Biochemist: The target is the PD-(D/E)XK endonuclease-like domain-containing protein, and a small helical binder is being varied against it.
Target sequence: MIITYKNGREYDLDYDDNAHSYKVDGIKVPSVTRVVDGCFPKNLTDWALSIGEEEYHRVIEDALEIGNDAHKWIEDYITFGHACNDPGHHVFNPIKAFLKWLEDVKPDWSDAERKIYCDRFKYAGTVDAVAKINGRVCVIDFKTSKKIYKPYHLQVTAYAQAIKRIDGLKRWPLGIILRLDKETGEYEQKVFEPKDHFDVFKKCLELRQWSSLRIKNDKDKLG
Starting binder sequence: RMKTTDEYSEIFSKFSPEELAELNKGAPAFAQALLAAEAAVKALNKRVAKIPDDELRAKLKKILREADDLVTEGKPLARGFNREVRKANQ

Structural biologist: The interfaces are predicted, and so are the binding changes, which come from a computational model's scoring; nothing here is measured.

Biochemist: Take the binder's leucine 34 to valine, on helix 2. Positive, negative or null for affinity?

Structural biologist: Negative, most likely, and by a wide predicted margin. Leucine 34 rests against the target's Phe80. With valine, the model no longer settles on a confident arrangement, so there are no new contacts to read. Valine is smaller, so it may fill the space beside that ring less well. The starting design stays the current lead.

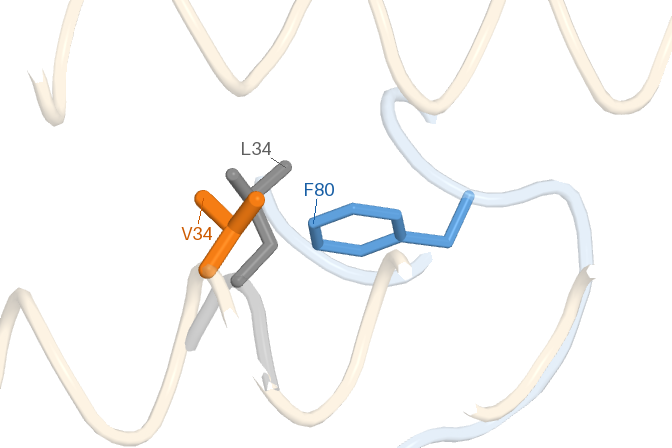
The binder's leucine 34 to valine, with the old side chain gray, the new one orange and the target's Phe80 blue. In every panel, a dashed line is a polar contact in that particular model; the text counts only contacts that most of the models share.

Biochemist: Next, a double candidate: leucine 34 to phenylalanine with arginine 79 to tryptophan, on helix 3. How would it fare relative to the current lead?

Structural biologist: Likely worse. Phenylalanine 34 still touches the target's Phe80, and the binder's Phe30 now reaches it too. Tryptophan 79 lies against a broad patch from Ile78 to Ala112, but arginine 79's hydrogen bonds to Thr79 and to the backbone of Ser110 are gone. More aromatic contact may not repay that lost polar bonding, though the pair can't be separated. The lead is unchanged.

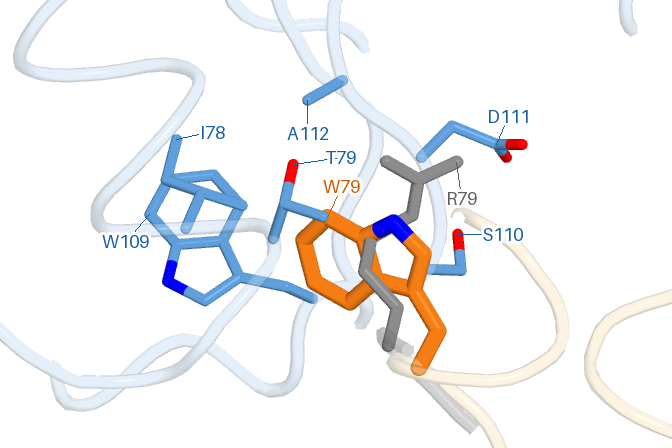
The binder's arginine 79 to tryptophan, with the target's Ile78, Thr79, Trp109, Ser110, Asp111 and Ala112.

Biochemist: Now alanine 31 to phenylalanine together with alanine 78 to lysine. Is predicted binding diminished?

Structural biologist: Yes, severely. In the lead, both alanines sit against the target's Phe80, and alanine 78 also meets Thr79. The double candidate has no interface the model is sure of. Two larger side chains, one of them charged, may crowd a spot that suits small ones, but the model doesn't show which does the harm. Neither mutation is kept.

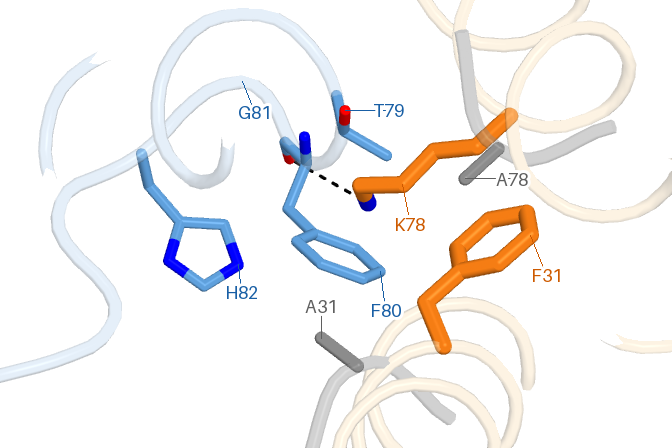
The binder's alanine 78 to lysine and alanine 31 to phenylalanine, with the target's Thr79, Phe80, Gly81 and His82.

Biochemist: Arginine 83 to tyrosine, further along helix 3. Would the binder hold on more firmly?

Structural biologist: No, far less firmly, by the prediction. Arginine 83 forms a salt bridge with the target's Asp108 and a hydrogen bond to the backbone of Trp109. The tyrosine version gives no trustworthy pose. Tyrosine carries no positive charge to pair with Asp108, which probably matters. Arginine stays.

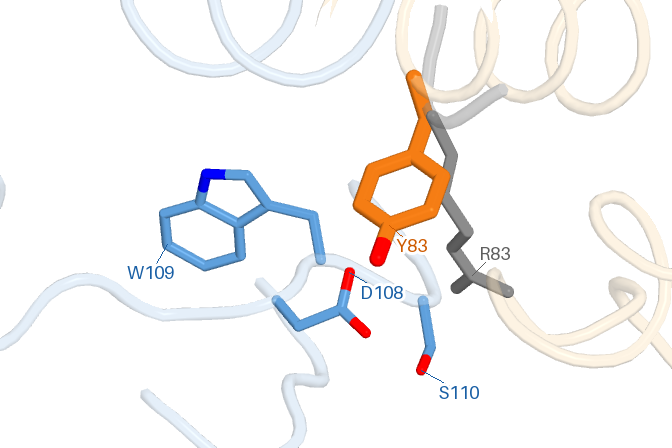
The binder's arginine 83 to tyrosine, laid onto the earlier design's pose, with the target's Asp108, Trp109 and Ser110.

Biochemist: Asparagine 24 to glutamine, on helix 2, plus lysine 59 to glutamate, on helix 3. Positive, negative or null?

Structural biologist: Positive, most likely. Neither position has a steady contact with the target, before or after, so the contacts don't explain the gain. Nor can it be assigned to one mutation from this candidate alone. Both are carried forward in the new lead.

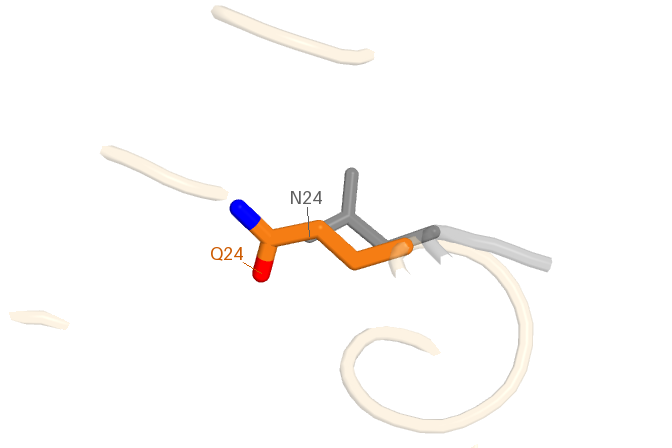
The binder's asparagine 24 to glutamine, with no target residue close enough to be drawn.

Biochemist: On that lead, threonine 5 to serine, on helix 1, with aspartate 69 to phenylalanine, on helix 3. How does it compare?

Structural biologist: Likely worse than the lead. Serine 5 keeps the hydrogen bond to the backbone of the target's Ser110 but loses the packing there, perhaps because it lacks threonine's methyl group. Aspartate 69 only grazes the target's Met1, and phenylalanine there finds no lasting contact. The blame can't be divided, and both mutations are dropped.

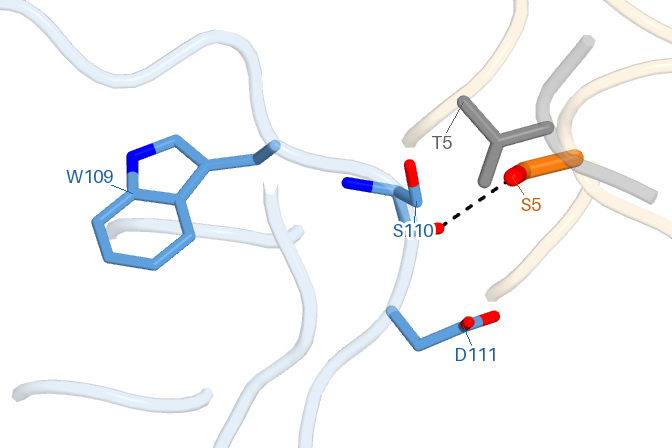
The binder's threonine 5 to serine, with the target's Trp109, Ser110 and Asp111.

Biochemist: Glutamate 19 to threonine, on helix 2. Is binding diminished?

Structural biologist: No, it is predicted to be undiminished, and about level with the lead. Neither side chain has a steady contact with the target, which fits the flat result. The lead keeps glutamate.

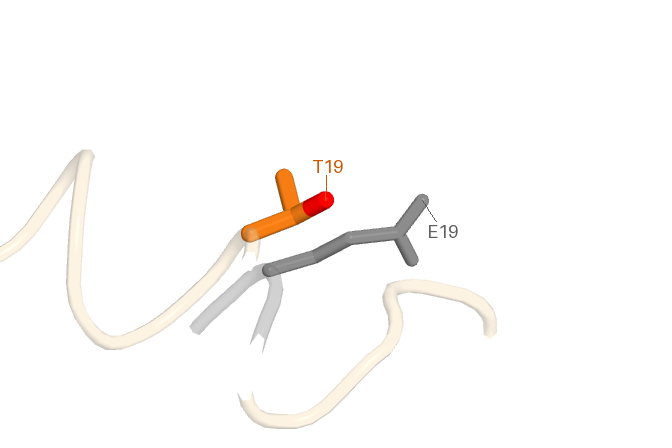
The binder's glutamate 19 to threonine, with no target residue close enough to be drawn.

Biochemist: Arginine 1 to methionine, in the leading loop, and arginine 86 to methionine, near the end of helix 3. A firmer hold?

Structural biologist: No, about as firm as before, in the model's estimate. Methionine 1 packs against the target's Thr4, where arginine 1 made only slight contact. Methionine 86 loses a marginal touch on Pro107. Elsewhere, the binder's alanine 31 and glutamine 32 gain contacts, while leucine 35 and arginine 79 lose some. Those shifts may offset one another. The lead stands.

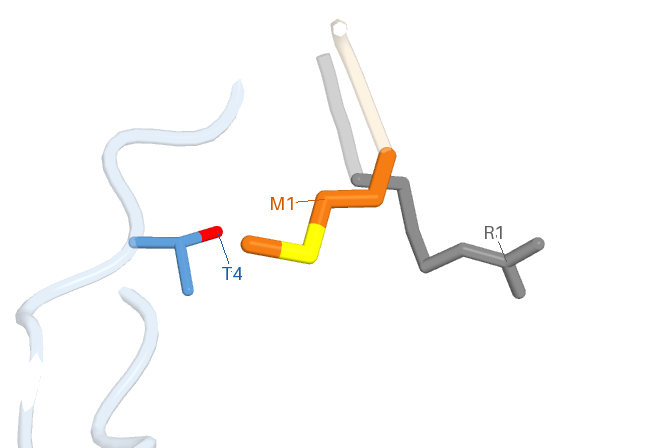
The binder's arginine 1 to methionine, with the target's Thr4.

Biochemist: Proline 76 to isoleucine, within helix 3. Positive, negative or null?

Structural biologist: Positive, most likely. Position 76 doesn't steadily touch the target either way. Around it, the binder's methionine 2 and aspartate 69 now pack on the target's Met1, while arginine 79 loses its backbone pairing with Thr79 and its bond to the backbone of Ser110. That mixed exchange doesn't clearly account for the gain. Proline generally fits poorly inside helices, so a better-formed helix is one possible reason. Isoleucine 76 joins the lead.

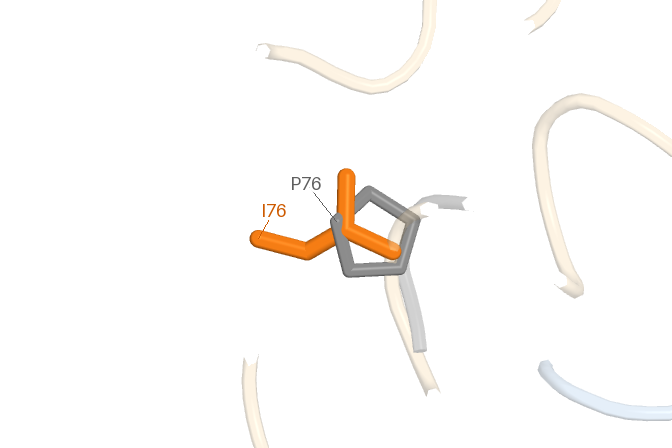
The binder's proline 76 to isoleucine, with no target residue close enough to be drawn.

Biochemist: Right beside it, lysine 75 to histidine. How would that fare against the new lead?

Structural biologist: Likely worse. Lysine 75 has a salt bridge with the target's Glu75 and packs on Thr79, despite lying near the like-charged Lys72. Histidine keeps only the Thr79 packing, and the binder's leucine 35 loses its contact with Asp76. Histidine is mostly uncharged at neutral pH, so the missing charge pairing is a plausible cause. Lysine remains.

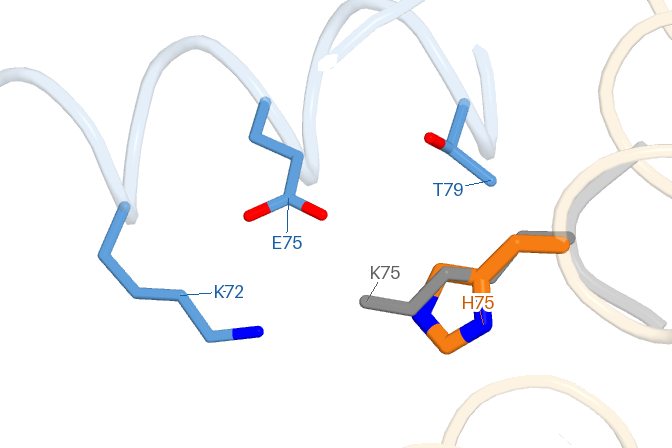
The binder's lysine 75 to histidine, with the target's Lys72, Glu75 and Thr79.

Biochemist: And lysine 75 to glutamate, which reverses the charge? Is binding diminished?

Structural biologist: Yes, diminished, according to the prediction. Glutamate 75 still packs on the target's Thr79, but it now sits near the target's Glu75, negative beside negative. Leucine 35 again loses Asp76. Repulsion replacing attraction would fit the result. The lead is unchanged.

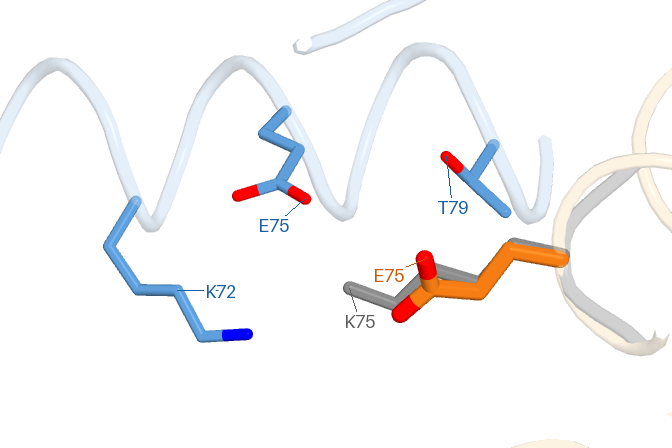
The binder's lysine 75 to glutamate, with the target's Lys72, Glu75 and Thr79.

Biochemist: Asparagine 82 to arginine, on helix 3. Does the binder hold on more firmly?

Structural biologist: No, about as firmly as before, as modelled. Asparagine 82 only brushes the target's Thr79, Phe80 and Gly81. Arginine hydrogen-bonds to the backbone of Tyr77 and Ile78 and packs on Gly81, and the binder's arginine 86 gains a bond to the backbone of Pro107. The contacts don't show why these additions bring no benefit. Asparagine stays.

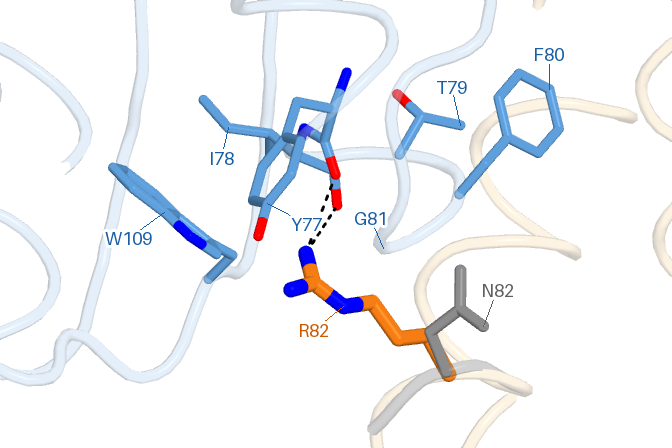
The binder's asparagine 82 to arginine, with the target's Tyr77, Ile78, Thr79, Phe80, Gly81 and Trp109.

Biochemist: Proline 28 to serine, on helix 2. Positive, negative or null?

Structural biologist: Negative, most likely, and heavily so. Proline 28 has no steady contact with the target, yet the serine candidate yields no dependable pose. The contacts can't explain that. An effect on the binder's own shape is possible, but unproven. Proline is retained.

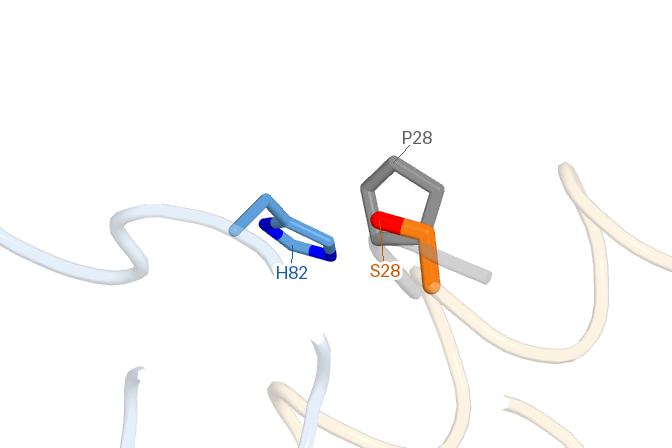
The binder's proline 28 to serine, with the target's His82.

Biochemist: Arginine 65 to tryptophan with asparagine 82 to serine, both on helix 3. Better or worse than the lead?

Structural biologist: Likely worse. Arginine 65 forms salt bridges with the target's Asp12 and Asp14; tryptophan, with no charge, merely skims Met1 and Asp12. Serine 82 gains hydrogen bonds to the backbone of Thr79 and Phe80. The lost charge pairing is the likelier culprit, but the two mutations weren't separated. Neither is adopted.

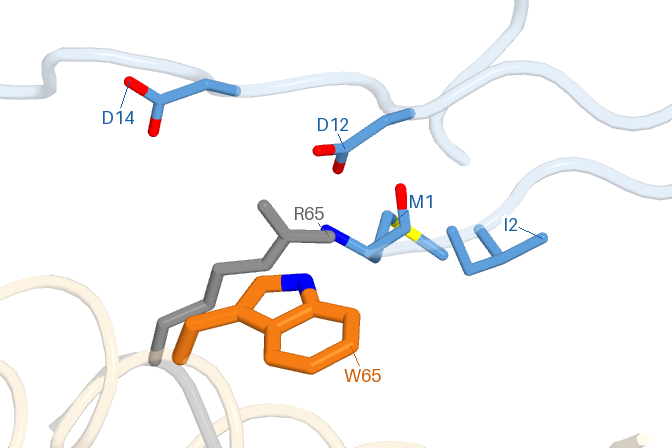
The binder's arginine 65 to tryptophan, with the target's Met1, Ile2, Asp12 and Asp14.

Biochemist: Threonine 5 to leucine with arginine 83 to proline. Is binding diminished?

Structural biologist: Yes, and greatly, the model predicts. Leucine 5 still packs on the target's Ser110 but can't hydrogen-bond to its backbone through its side chain. Proline 83 loses both the salt bridge with Asp108 and the bond to Trp109's backbone. Contacts from the binder's arginine 1, methionine 2 and arginine 79 fall away too. Lost polar bonding probably contributes, in shares that can't be assigned. The lead holds.

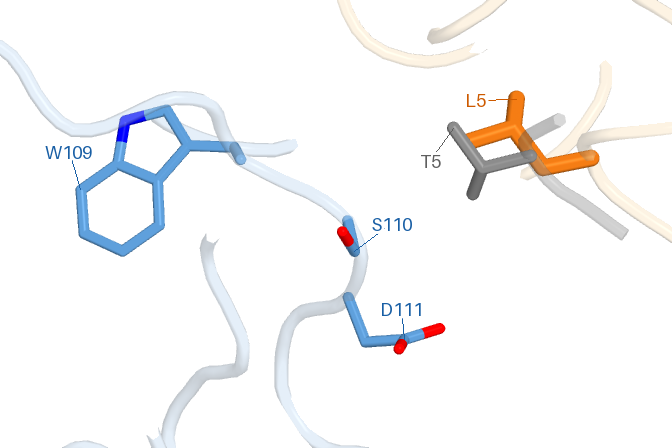
The binder's threonine 5 to leucine, with the target's Trp109, Ser110 and Asp111.

Biochemist: Arginine 86 to phenylalanine. A firmer hold?

Structural biologist: No, about the same, by the prediction. Arginine 86 only skims the target's Asp108 and Trp109, and phenylalanine makes no steady contact. Little was there to lose. Arginine stays.

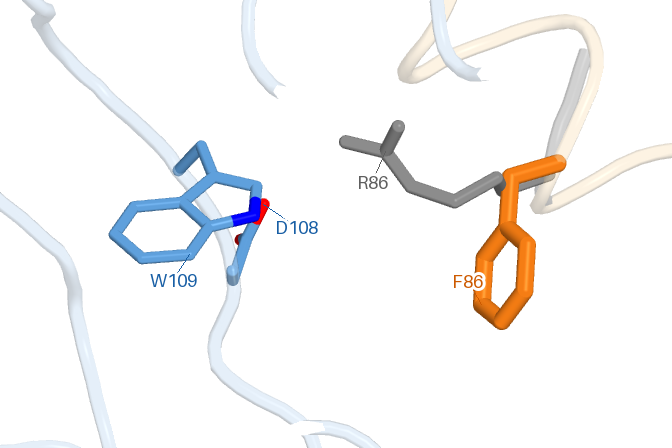
The binder's arginine 86 to phenylalanine, with the target's Asp108 and Trp109.

Biochemist: Finally, glutamine 24 back to asparagine, with the lead's other mutations kept. Positive, negative or null?

Structural biologist: Null, most likely. Neither residue steadily touches the target. This hints that lysine 59 to glutamate carried more of the earlier paired gain, although that mutation was never tried alone. Glutamine stays in the lead.

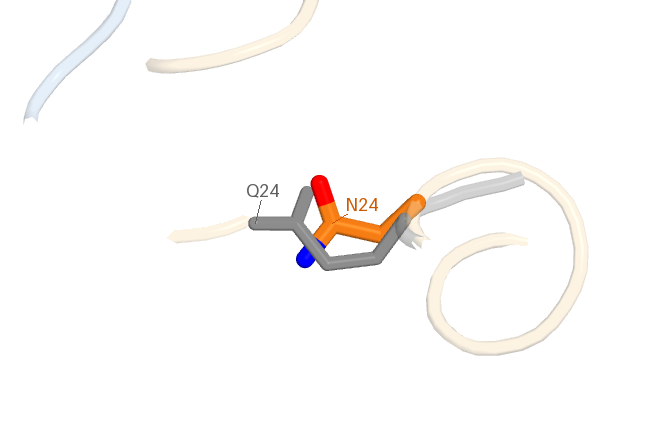
The binder's glutamine 24 to asparagine, with no target residue close enough to be drawn.

Biochemist: So which design finishes best?

Structural biologist: The one with glutamine 24, glutamate 59 and isoleucine 76, predicted to bind far better than the starting design.
Final binder sequence: RMKTTDEYSEIFSKFSPEELAELQKGAPAFAQALLAAEAAVKALNKRVAKIPDDELRAELKKILREADDLVTEGKILARGFNREVRKANQ

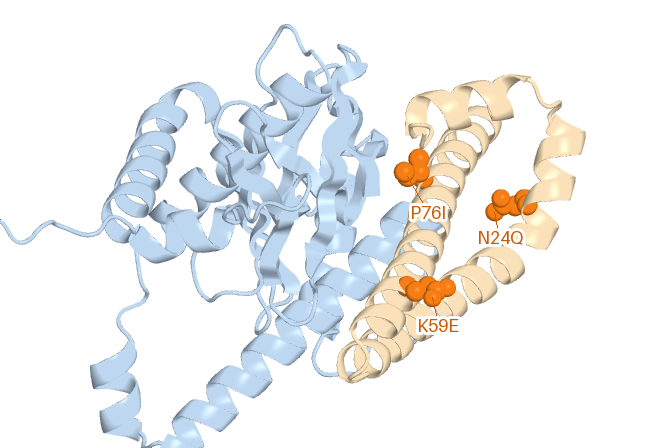
The whole final complex, with the target pale blue, the binder pale orange and the side chains that differ from the start as orange spheres.

Biochemist: What does this target want from a binder?

Structural biologist: The predictions favor a greasy center ringed by matched charges. At the center is the target's Phe80, met by leucines 34 and 35 and alanines 31 and 78. Leucine suits position 34: valine does far worse, and phenylalanine does worse in a pair. Small residues look safest at 31 and 78, though their replacements were only tested together.

Around that, positive side chains should face the target's acids. Lysine 75 pairs with Glu75, and both histidine and glutamate are worse there. Arginine 83 pairs with Asp108, and losing it to tyrosine alone is very costly. Arginine 65 probably matters likewise for Asp12 and Asp14, but it was only changed alongside another residue. Glutamate 38 offers the reverse match, to Lys72, and is untested. Threonine 5 and arginine 79 supply hydrogen bonds worth keeping, again judging only from paired mutations.

Biochemist: And away from the contacts?

Structural biologist: Positions 19, 24 and 86 appear tolerant, and 82 accepts arginine without gain. Yet silence at the interface doesn't mean freedom: proline 28 to serine is predicted to be ruinous, while proline 76 to isoleucine helps. Avoid stripping or reversing the paired charges, avoid shrinking leucine 34, and don't assume that added contacts mean stronger binding.